# A minibinder for a BMT5-like protein

Our target is the 25S rRNA (uridine-N(3))-methyltransferase BMT5-like domain-containing protein from Marchantiales.

Target sequence: MAVGTESTIPYSREQSLLLVGEGDFSFSSALATVLGRPFELISTSLDSEGLVRAKYAQSIKAVSNLKNCGAKIYYDFDATRNIFSNTQRFDRVIFNFPHAGYFKKPEWVKSVIFRHQDLILRFLRNASTMIRSDGEIHVTIQNYDPYNRWNIAELARKCGLRVKGLPLFDFSSYPGYCNRRGSGRRPGRTFPVRIGGQGRAVSECLSESFAGL

Starting minibinder: GLTIEESKELIEKIPNMNREELRKALKEIFGVSEKALEFLADQVQEINAQEGELTQEEVEEIKDGVFGDDATGDQLQLFMHLMKVLDEHIESR

Structure prediction before any mutation:
């Protein structure tokens, strides 16, 4: 219920938070629990409600917890084009482990990297219209090859954004978070669920660039 | 144990190792169970013998067979490096 005794996380219950690209909603659920009753937490998935339930058995519990914490849930939300209203702005827009889906060729192949970069670029263009002037967009990725070659900083620059920080993503701050595959042959399988080896995921914390200075 | 960089250097030698060398190297790099180690060694040798390029599906299946859902971030980084090195090796011949 209460915010845990962990050190700082980059989110507070006083912020307006938008989470996009959720799979089983476990990150949103863990965050809502850690914050207690967030002022405004909106959690979204590209998938329909039916597809989420079909892919992720754990989503039922996560969604129930989100509702109990006063969060809002939207399905069929395309983070690259959808908005809520022309006046809605958030303190944080969060996209953990964006992925354009699995392709035949391996993830280190340039054409595959380009497809992931294209997803992220389109997301950043849309998300930049949804943050407050002092708000941030957070994109969390694996910090090793080939994921580090997605070059989030360069994509952000194209959208008028700059890297404000690159903190390590600490999975232990979010008990119950499971980072699952959203597509491919075995949807719902996890990848790194432990905080073993140092620095394996980083959050690219992006803010608006100075006006031409 | 080996550093990440030492492990990557050893991985680059893997395509040319015999089975005994391979098993020893994989044990030192990944530190997995004997069963997972034998599976991975089999997969490395099978990849080295195949004529077509490696697919992402094959990478995921091998990863799941070695680690299940229980890999560390270090293991995943080194595993991806191993798969890339093997893919580049079969492409080069």
């Amino acid at each position: 219920m209460a915010v845990g005794t962990e050190s700082t996380i980059p989110y507070s219950r006083e912020q307006s938070l938008l989470l996009v690209g959720e799979g089983d909603f476990s990150f949103s659920s863990a965050l809502a629990t850690v914050l207690g009753r967030p002022f405004e937490l909106i959690s979204t998935s590209l998938d329909s409600e039916g597809l989420v339930r079909a892919k992720y058995a754990q989503s039922i519990k996560a969604v129930s917890n989100l509702k109990n914490c006063g969060a809002k849930i939207y399905y069929d939300f395309d983070a690259t084009r959808n908005i809520f209203s022309n006046t809605q702005r958030f303190d944080r827009v969060i996209f953990n482990f964006p992925h354009a889906g699995y392709f035949k060729k391996p993830e280190w192949v340039k054409s595959v990297i380009f497809r992931h970069q294209d997803l992220i670029l389109r997301f950043l263009r849309n998300a930049s219209t949804m943050i407050r002037s002092d708000g941030e967009i957070h994109v969390t990725i694996q910090n090793y090859d080939p994921y580090n070659r997605w070059n989030i900083a360069e994509l952000a620059r194209k959208c008028g954004l700059r890297v404000k920080g690159l903190p390590l993503f600490d999975f232990s701050s979010y008990p119950g978070y499971c980072n699952r595959r959203g597509s491919g042959r075995r949807p719902g399988r996890t990848f790194p669920v432990r905080i073993g080896g140092q620095g394996r995921a980083v959050s690219e914390c992006l803010s608006e660039s100075f006006a031409g200075l | 144990g080996l550093t990440i960089e030492e492990s990557k250097e050893l991985i680059e030698k893997i395509p040319n190792m015999n089975r005994e060398e391979l098993r020893k190297a994989l044990k030192e790099i990944f530190g997995v169970s004997e069963k997972a180690l034998e599976f991975l060694a089999d997969q490395v040798q099978e990849i080295n013998a195949q004529e077509g390029e490696l697919t992402q599906e094959e990478v995921e299946e091998i990863k799941d067979g070695v680690f299940g859902d229980d890999a560390t971030g270090d293991q995943l980084q080194l595993f991806m490096h191993l798969m890339k090195v093997l893919d580049e090796h079969i492409e080069s011949r």

Every structure and binding outcome here is computed rather than measured.

## Helix 4 and its surroundings

We begin with Glu61Leu in the binder, which is predicted to make binding much weaker. Glu61, on helix 4, only grazes target Arg186, yet with leucine the binder cannot be placed reliably. Losing a negative charge near an arginine may matter, though so faint a contact hardly explains the drop. The starting sequence remains our parent, the best design so far and the one we build on.

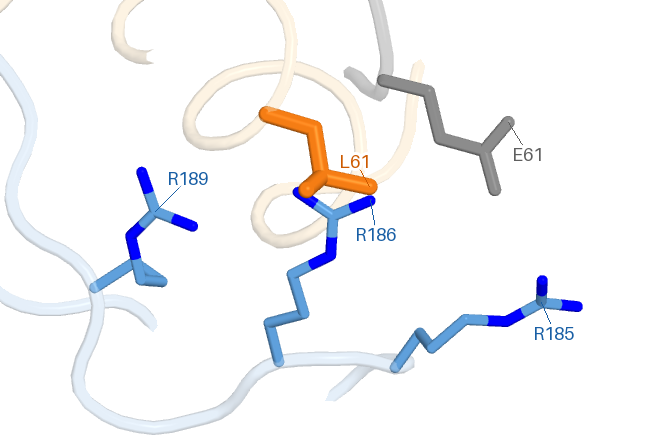
Glu61Leu laid onto the parent's pose near target Arg185, Arg186 and Arg189, with the old side chain gray, the new one orange and target residues blue. In every panel, a dashed line is a polar contact in that particular model; the text follows the consensus of the predictions, so the two can differ.

Next comes Leu54Asn/Lys84Gln, a large predicted step back from the parent. Binder Leu54, in a loop, and Lys84, on helix 5, both rest against target Trp108. The lysine also forms a salt bridge with target Asp145, despite the like charge of Arg149 nearby. The new pose is uncertain, so we can only suspect the loss of greasy surface, charge pairing or both.

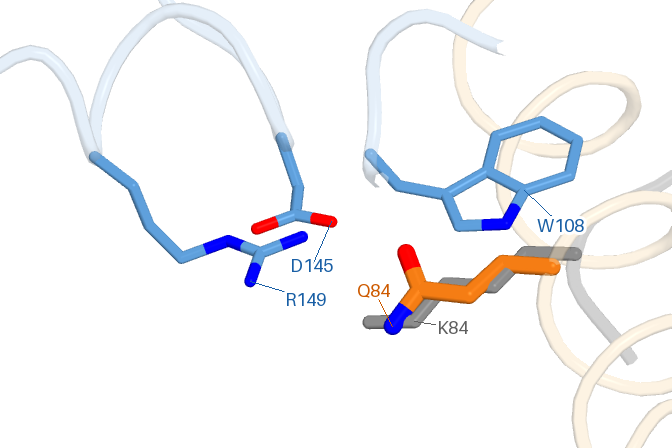
Lys84Gln beside target Trp108, Asp145 and Arg149.

With Gln56Lys/Glu61Trp, the modelled complex seems far more loosely bound. In the parent, Gln56 on helix 4 lies against target Pro106 and Glu107 and hydrogen-bonds to the backbones of Lys104 and Glu107. Lysine may fit that loop poorly, and Glu61 is gone again, but we have no dependable pose and cannot separate the two.

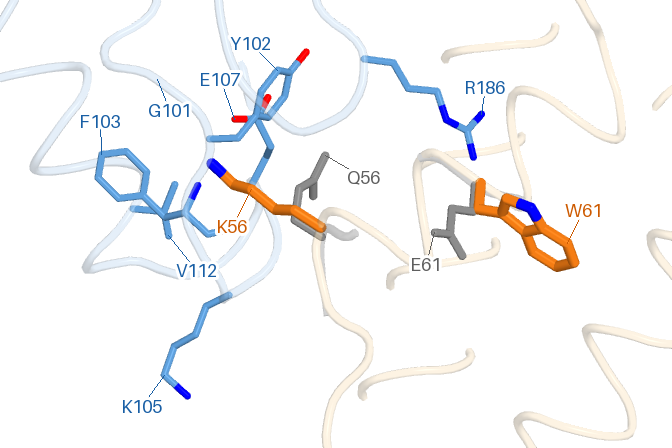
Gln56Lys/Glu61Trp laid onto the parent's pose, with target residues including Tyr102, Lys105, Glu107 and Arg186.

Leu54Phe/Asp70Ser makes predicted binding weaker. One replacement puts a bigger side chain where leucine meets target Trp108, and the other removes a loop aspartate paired with target Arg194. Either could be responsible, and where this binder would sit is unclear.

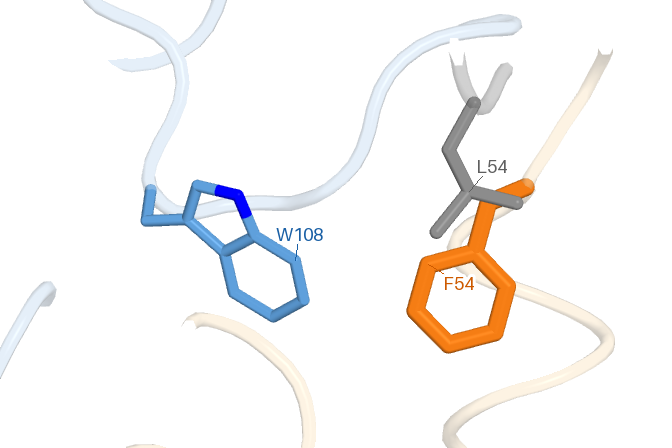
Leu54Phe next to target Trp108.

Now take Gly68Leu/Asp74Ser, computed as a large regression from the parent. The binder's loop glycine just brushes target Arg189, while Asp74 on helix 5 forms a salt bridge with target Arg200. Leucine restricts a backbone more than glycine does, and serine has no charge to offer, but without a trustworthy pose these are only possible causes. We still have our original parent.

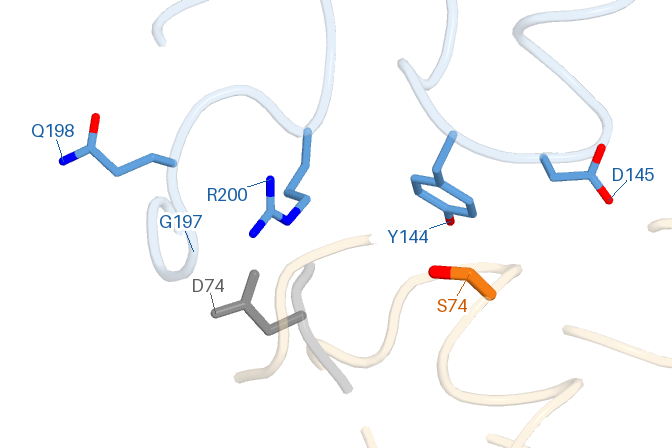
Asp74Ser laid onto the parent's pose, near target Tyr144, Gln198 and Arg200.

## Helix 5 and the scaffold behind the interface

With Leu76Glu, the modelled complex seems more tightly bound. On helix 5, the leucine scarcely reaches target Tyr144, whereas the glutamate settles against it. Binder Thr55 also gains contact with target Lys104, and binder Met80 with target Glu107. A side chain with a polar tip may suit this spot, since tyrosine offers a hydroxyl as well as a ring. This design becomes the parent.

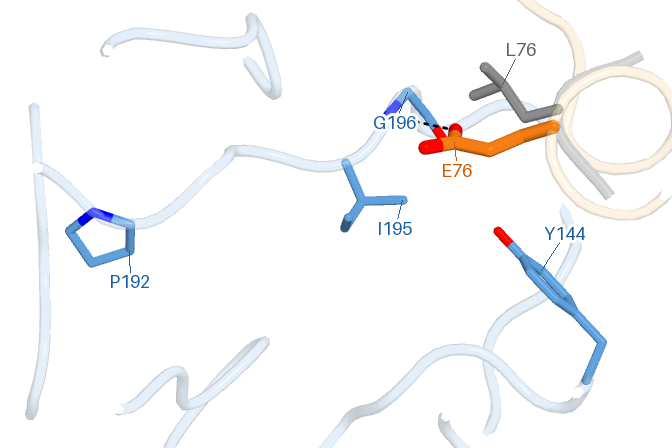
Leu76Glu among target Tyr144, Pro192, Ile195 and Gly196.

Leu40Phe/Gln45Glu/Gln50Arg is predicted to make binding stronger. Positions 40 and 45 are on helix 3, position 50 is in a loop, and none holds a steady contact with the target before or after. A salt bridge from binder Glu60 to target Arg181 even disappears, so the contacts do not explain the gain. We carry all three forward.

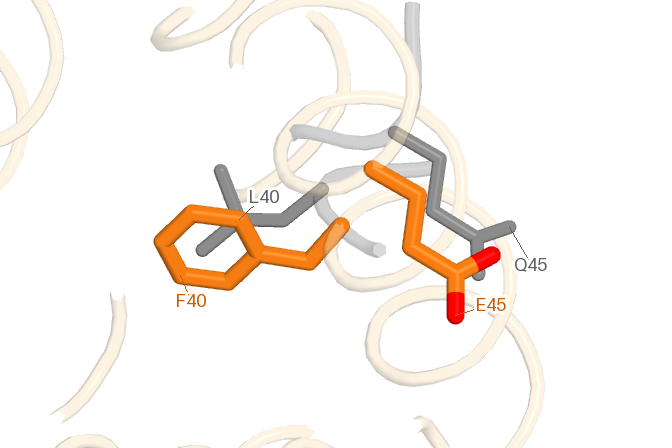
Leu40Phe and Gln45Glu, with no target residue close enough to draw.

Then we have Ser33Asn/Gln43Lys, a predicted improvement on the parent. Neither the loop position, 33, nor the helix 3 position, 43, engages the target steadily in either design. An indirect effect on the binder's fold is conceivable, but that is a guess. Both replacements join the parent.

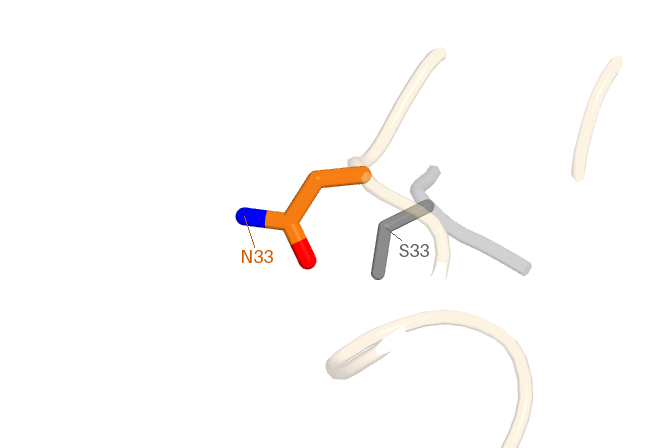
Ser33Asn, with no target residue near enough to appear.

With Thr72Asn/Glu76Tyr, the computed complex seems about as tightly bound as before. Binder Tyr76 keeps the contact with target Tyr144, adds Pro192 and hydrogen-bonds to Tyr147. In the binder's loop, Asn72 skims target Pro192 where threonine had no steady partner, and Asp69 comes against target Arg189. Notice that extra contacts need not improve a prediction. We keep Thr72 and Glu76.

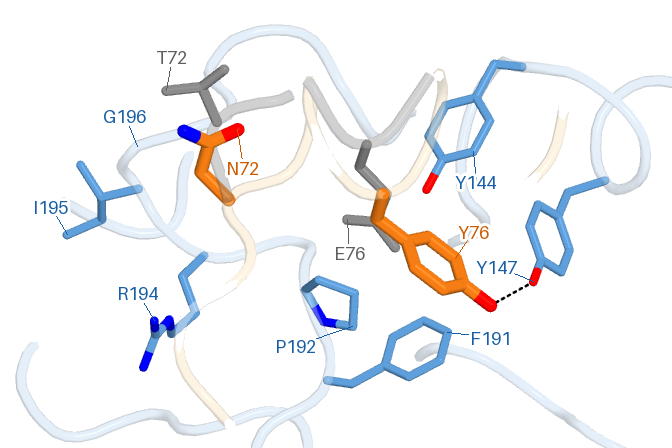
Thr72Asn/Glu76Tyr with target residues including Tyr144, Tyr147 and Pro192.

## Facing the target's loops

Gln56Pro/Asp70Gly makes predicted binding much weaker. In this parent Asp70 no longer has a steady partner, and glycine finds none, so suspicion falls on position 56. Proline still lies against target Lys104, Lys105 and Pro106, but the hydrogen bonds to the Lys104 and Glu107 backbones vanish. That fits its chemistry: it has neither a backbone NH nor a side-chain amide. Binder Thr55 and Val59 also lose target Lys104 and Trp108 respectively, and a salt bridge gained between binder Glu53 and target Lys105 apparently cannot compensate. The parent stays.

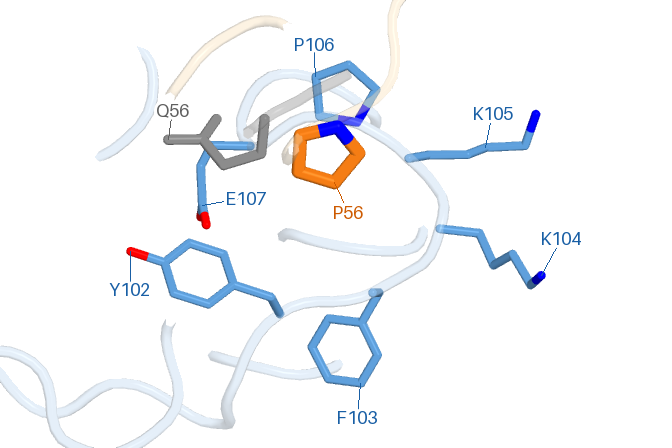
Gln56Pro against the target stretch from Tyr102 to Glu107.

Consider Asp69Phe/Glu76Leu/Asp87His, which is computed to fall far behind the parent. Binder position 69 trades a salt bridge with target Arg186 for contact with Pro192. The new Leu76 touches target Tyr144 and Arg200, while His87 on helix 5 keeps a hydrogen bond to target Trp108 and adds contact with Pro106. But the whole binder shifts: its Asp74 and Lys84 lose their salt bridges to target Arg200 and Asp145, and its Met80 leaves target Glu107. Stripping acids from a binder facing so many arginines is a plausible cause. We keep none of these.

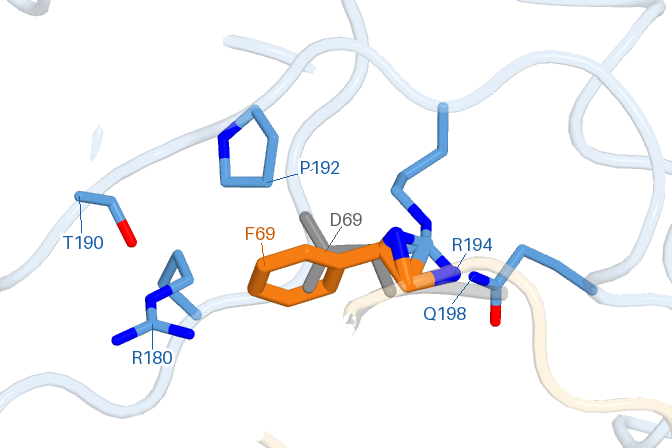
Asp69Phe, with the parent laid onto the new pose, near target Arg180, Pro192 and Arg194.

With Asp64Ile/Gln77Asp, the modelled complex seems more tightly bound. Asp64 on helix 4 pairs with target Arg186 and Arg189 in the starting design but has no steady partner in this parent. Isoleucine finds a hydrophobic one, target Val193. On helix 5, Asp77 retains the contact with target Tyr144 and adds a salt bridge to Arg200. Binder Asp69 now pairs with target Arg180, and binder Glu76 hydrogen-bonds to target Tyr144. Both replacements look chemically well matched, so we credit neither alone. This is our new parent.

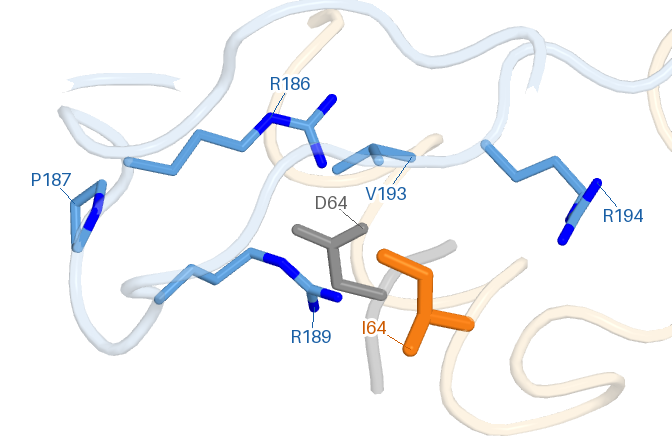
Asp64Ile near target Arg186, Arg189 and Val193.

Glu61Ala/Ile64Gln/Met83Thr is expected to make binding much weaker. Glutamine at 64 gives up target Val193. On helix 5, Thr83 still touches target Trp108, though with a shorter side chain, and position 61 has no steady contact either way. The binder also loses Thr55's contact with target Lys104, Asp69's salt bridge to target Arg180 and Asp87's hydrogen bond to target Trp108. Reduced hydrophobic contact may loosen the whole fit, and we stay with the parent.

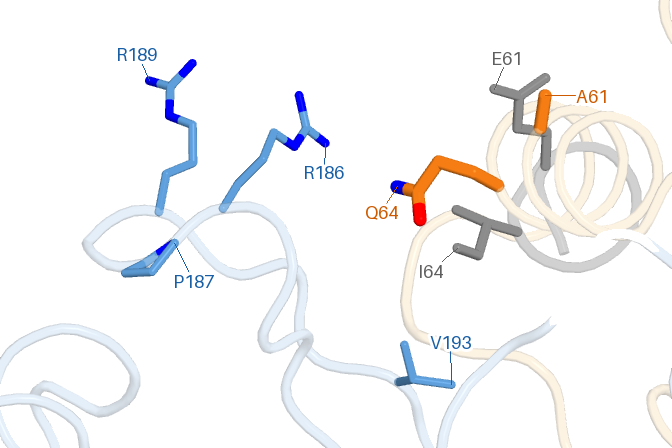
Glu61Ala and Ile64Gln with target Arg186, Pro187, Arg189 and Val193.

## Around target Trp108

Here is Lys84Met on its own, a large predicted regression from the parent. Methionine still lies against target Trp108 and Asp145, and it removes the like charge near Arg149. But it cannot form the salt bridge with Asp145, and the one between binder Asp69 and target Arg180 goes too. The likely lesson is that position 84 needs its charge as well as its length. We keep the lysine.

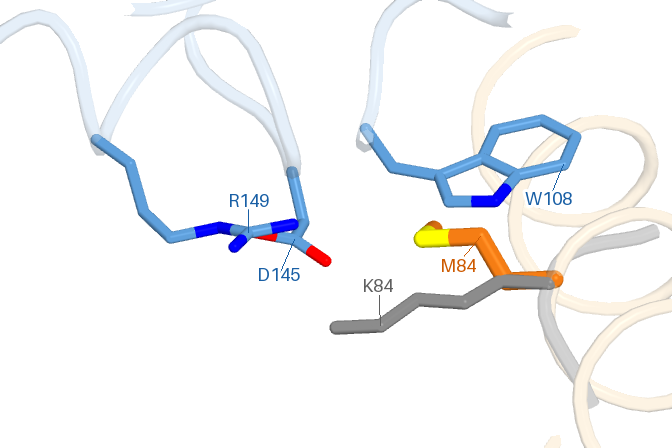
Lys84Met beside target Trp108, Asp145 and Arg149.

With Thr55Gln/Gly73Gln/Asp87Trp, the computed complex seems far more loosely bound. In the parent, Thr55 leans on target Lys104, Gly73 on helix 5 makes a backbone-to-backbone hydrogen bond with target Gln198, and Asp87 hydrogen-bonds to target Trp108. Each replacement adds bulk at a close contact, so crowding is plausible, but no reliable pose emerges to show it. The parent stands.

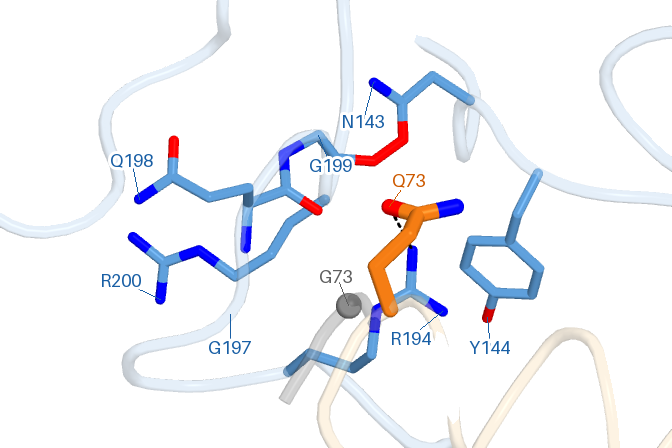
Gly73Gln near target Tyr144, Gly197, Gln198 and Arg200.

## The whole interface

Our best design carries Ser33Asn/Leu40Phe/Gln43Lys/Gln45Glu/Gln50Arg/Asp64Ile/Leu76Glu/Gln77Asp. It is predicted to bind far better than the start, and its interface is modelled with confidence.

Final sequence: GLTIEESKELIEKIPNMNREELRKALKEIFGVNEKALEFFADKVEEINAREGELTQEEVEEIKIGVFGDDATGDQEDLFMHLMKVLDEHIESR

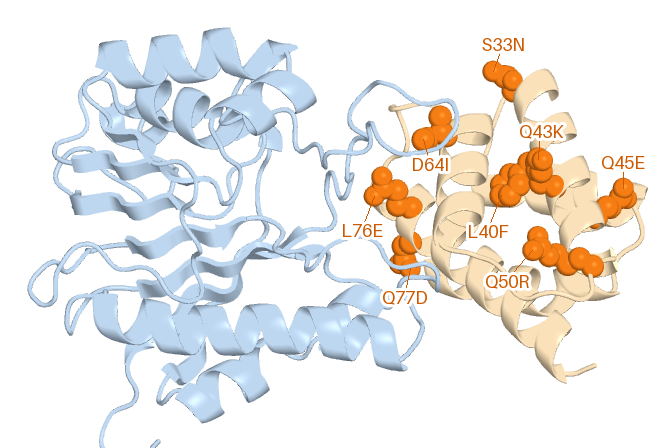
The final complex, with the target pale blue, the binder pale orange and side chains that differ from the start as orange spheres.

So what does this target want? The predictions favor a hydrophobic cradle for its Trp108, built from binder Leu54, Val59, Met80 and Met83, with Asp87 accepting a hydrogen bond. Beside that cradle, they favor a positive charge at binder position 84 to pair with target Asp145, and glutamine at 56 to hold the backbone of the target's Lys104 to Glu107 loop.

Across the rest of the site, they favor mostly acidic binder residues: Asp74 and Asp77 for target Arg200, Asp69 for target Arg180, and Glu76 for target Tyr144, although tyrosine at 76 does about as well alongside Asn72. The exception is binder position 64, where a hydrophobic isoleucine meets target Val193.

They disfavor a neutral residue at 84 and leucine in place of Glu61 or Glu76. More tentatively, because these replacements come in groups, they warn against removing the acids at 69 and 74, proline or lysine at 56, polar side chains at 54, 64 and 83, and extra bulk at 55, 68, 73 and 87.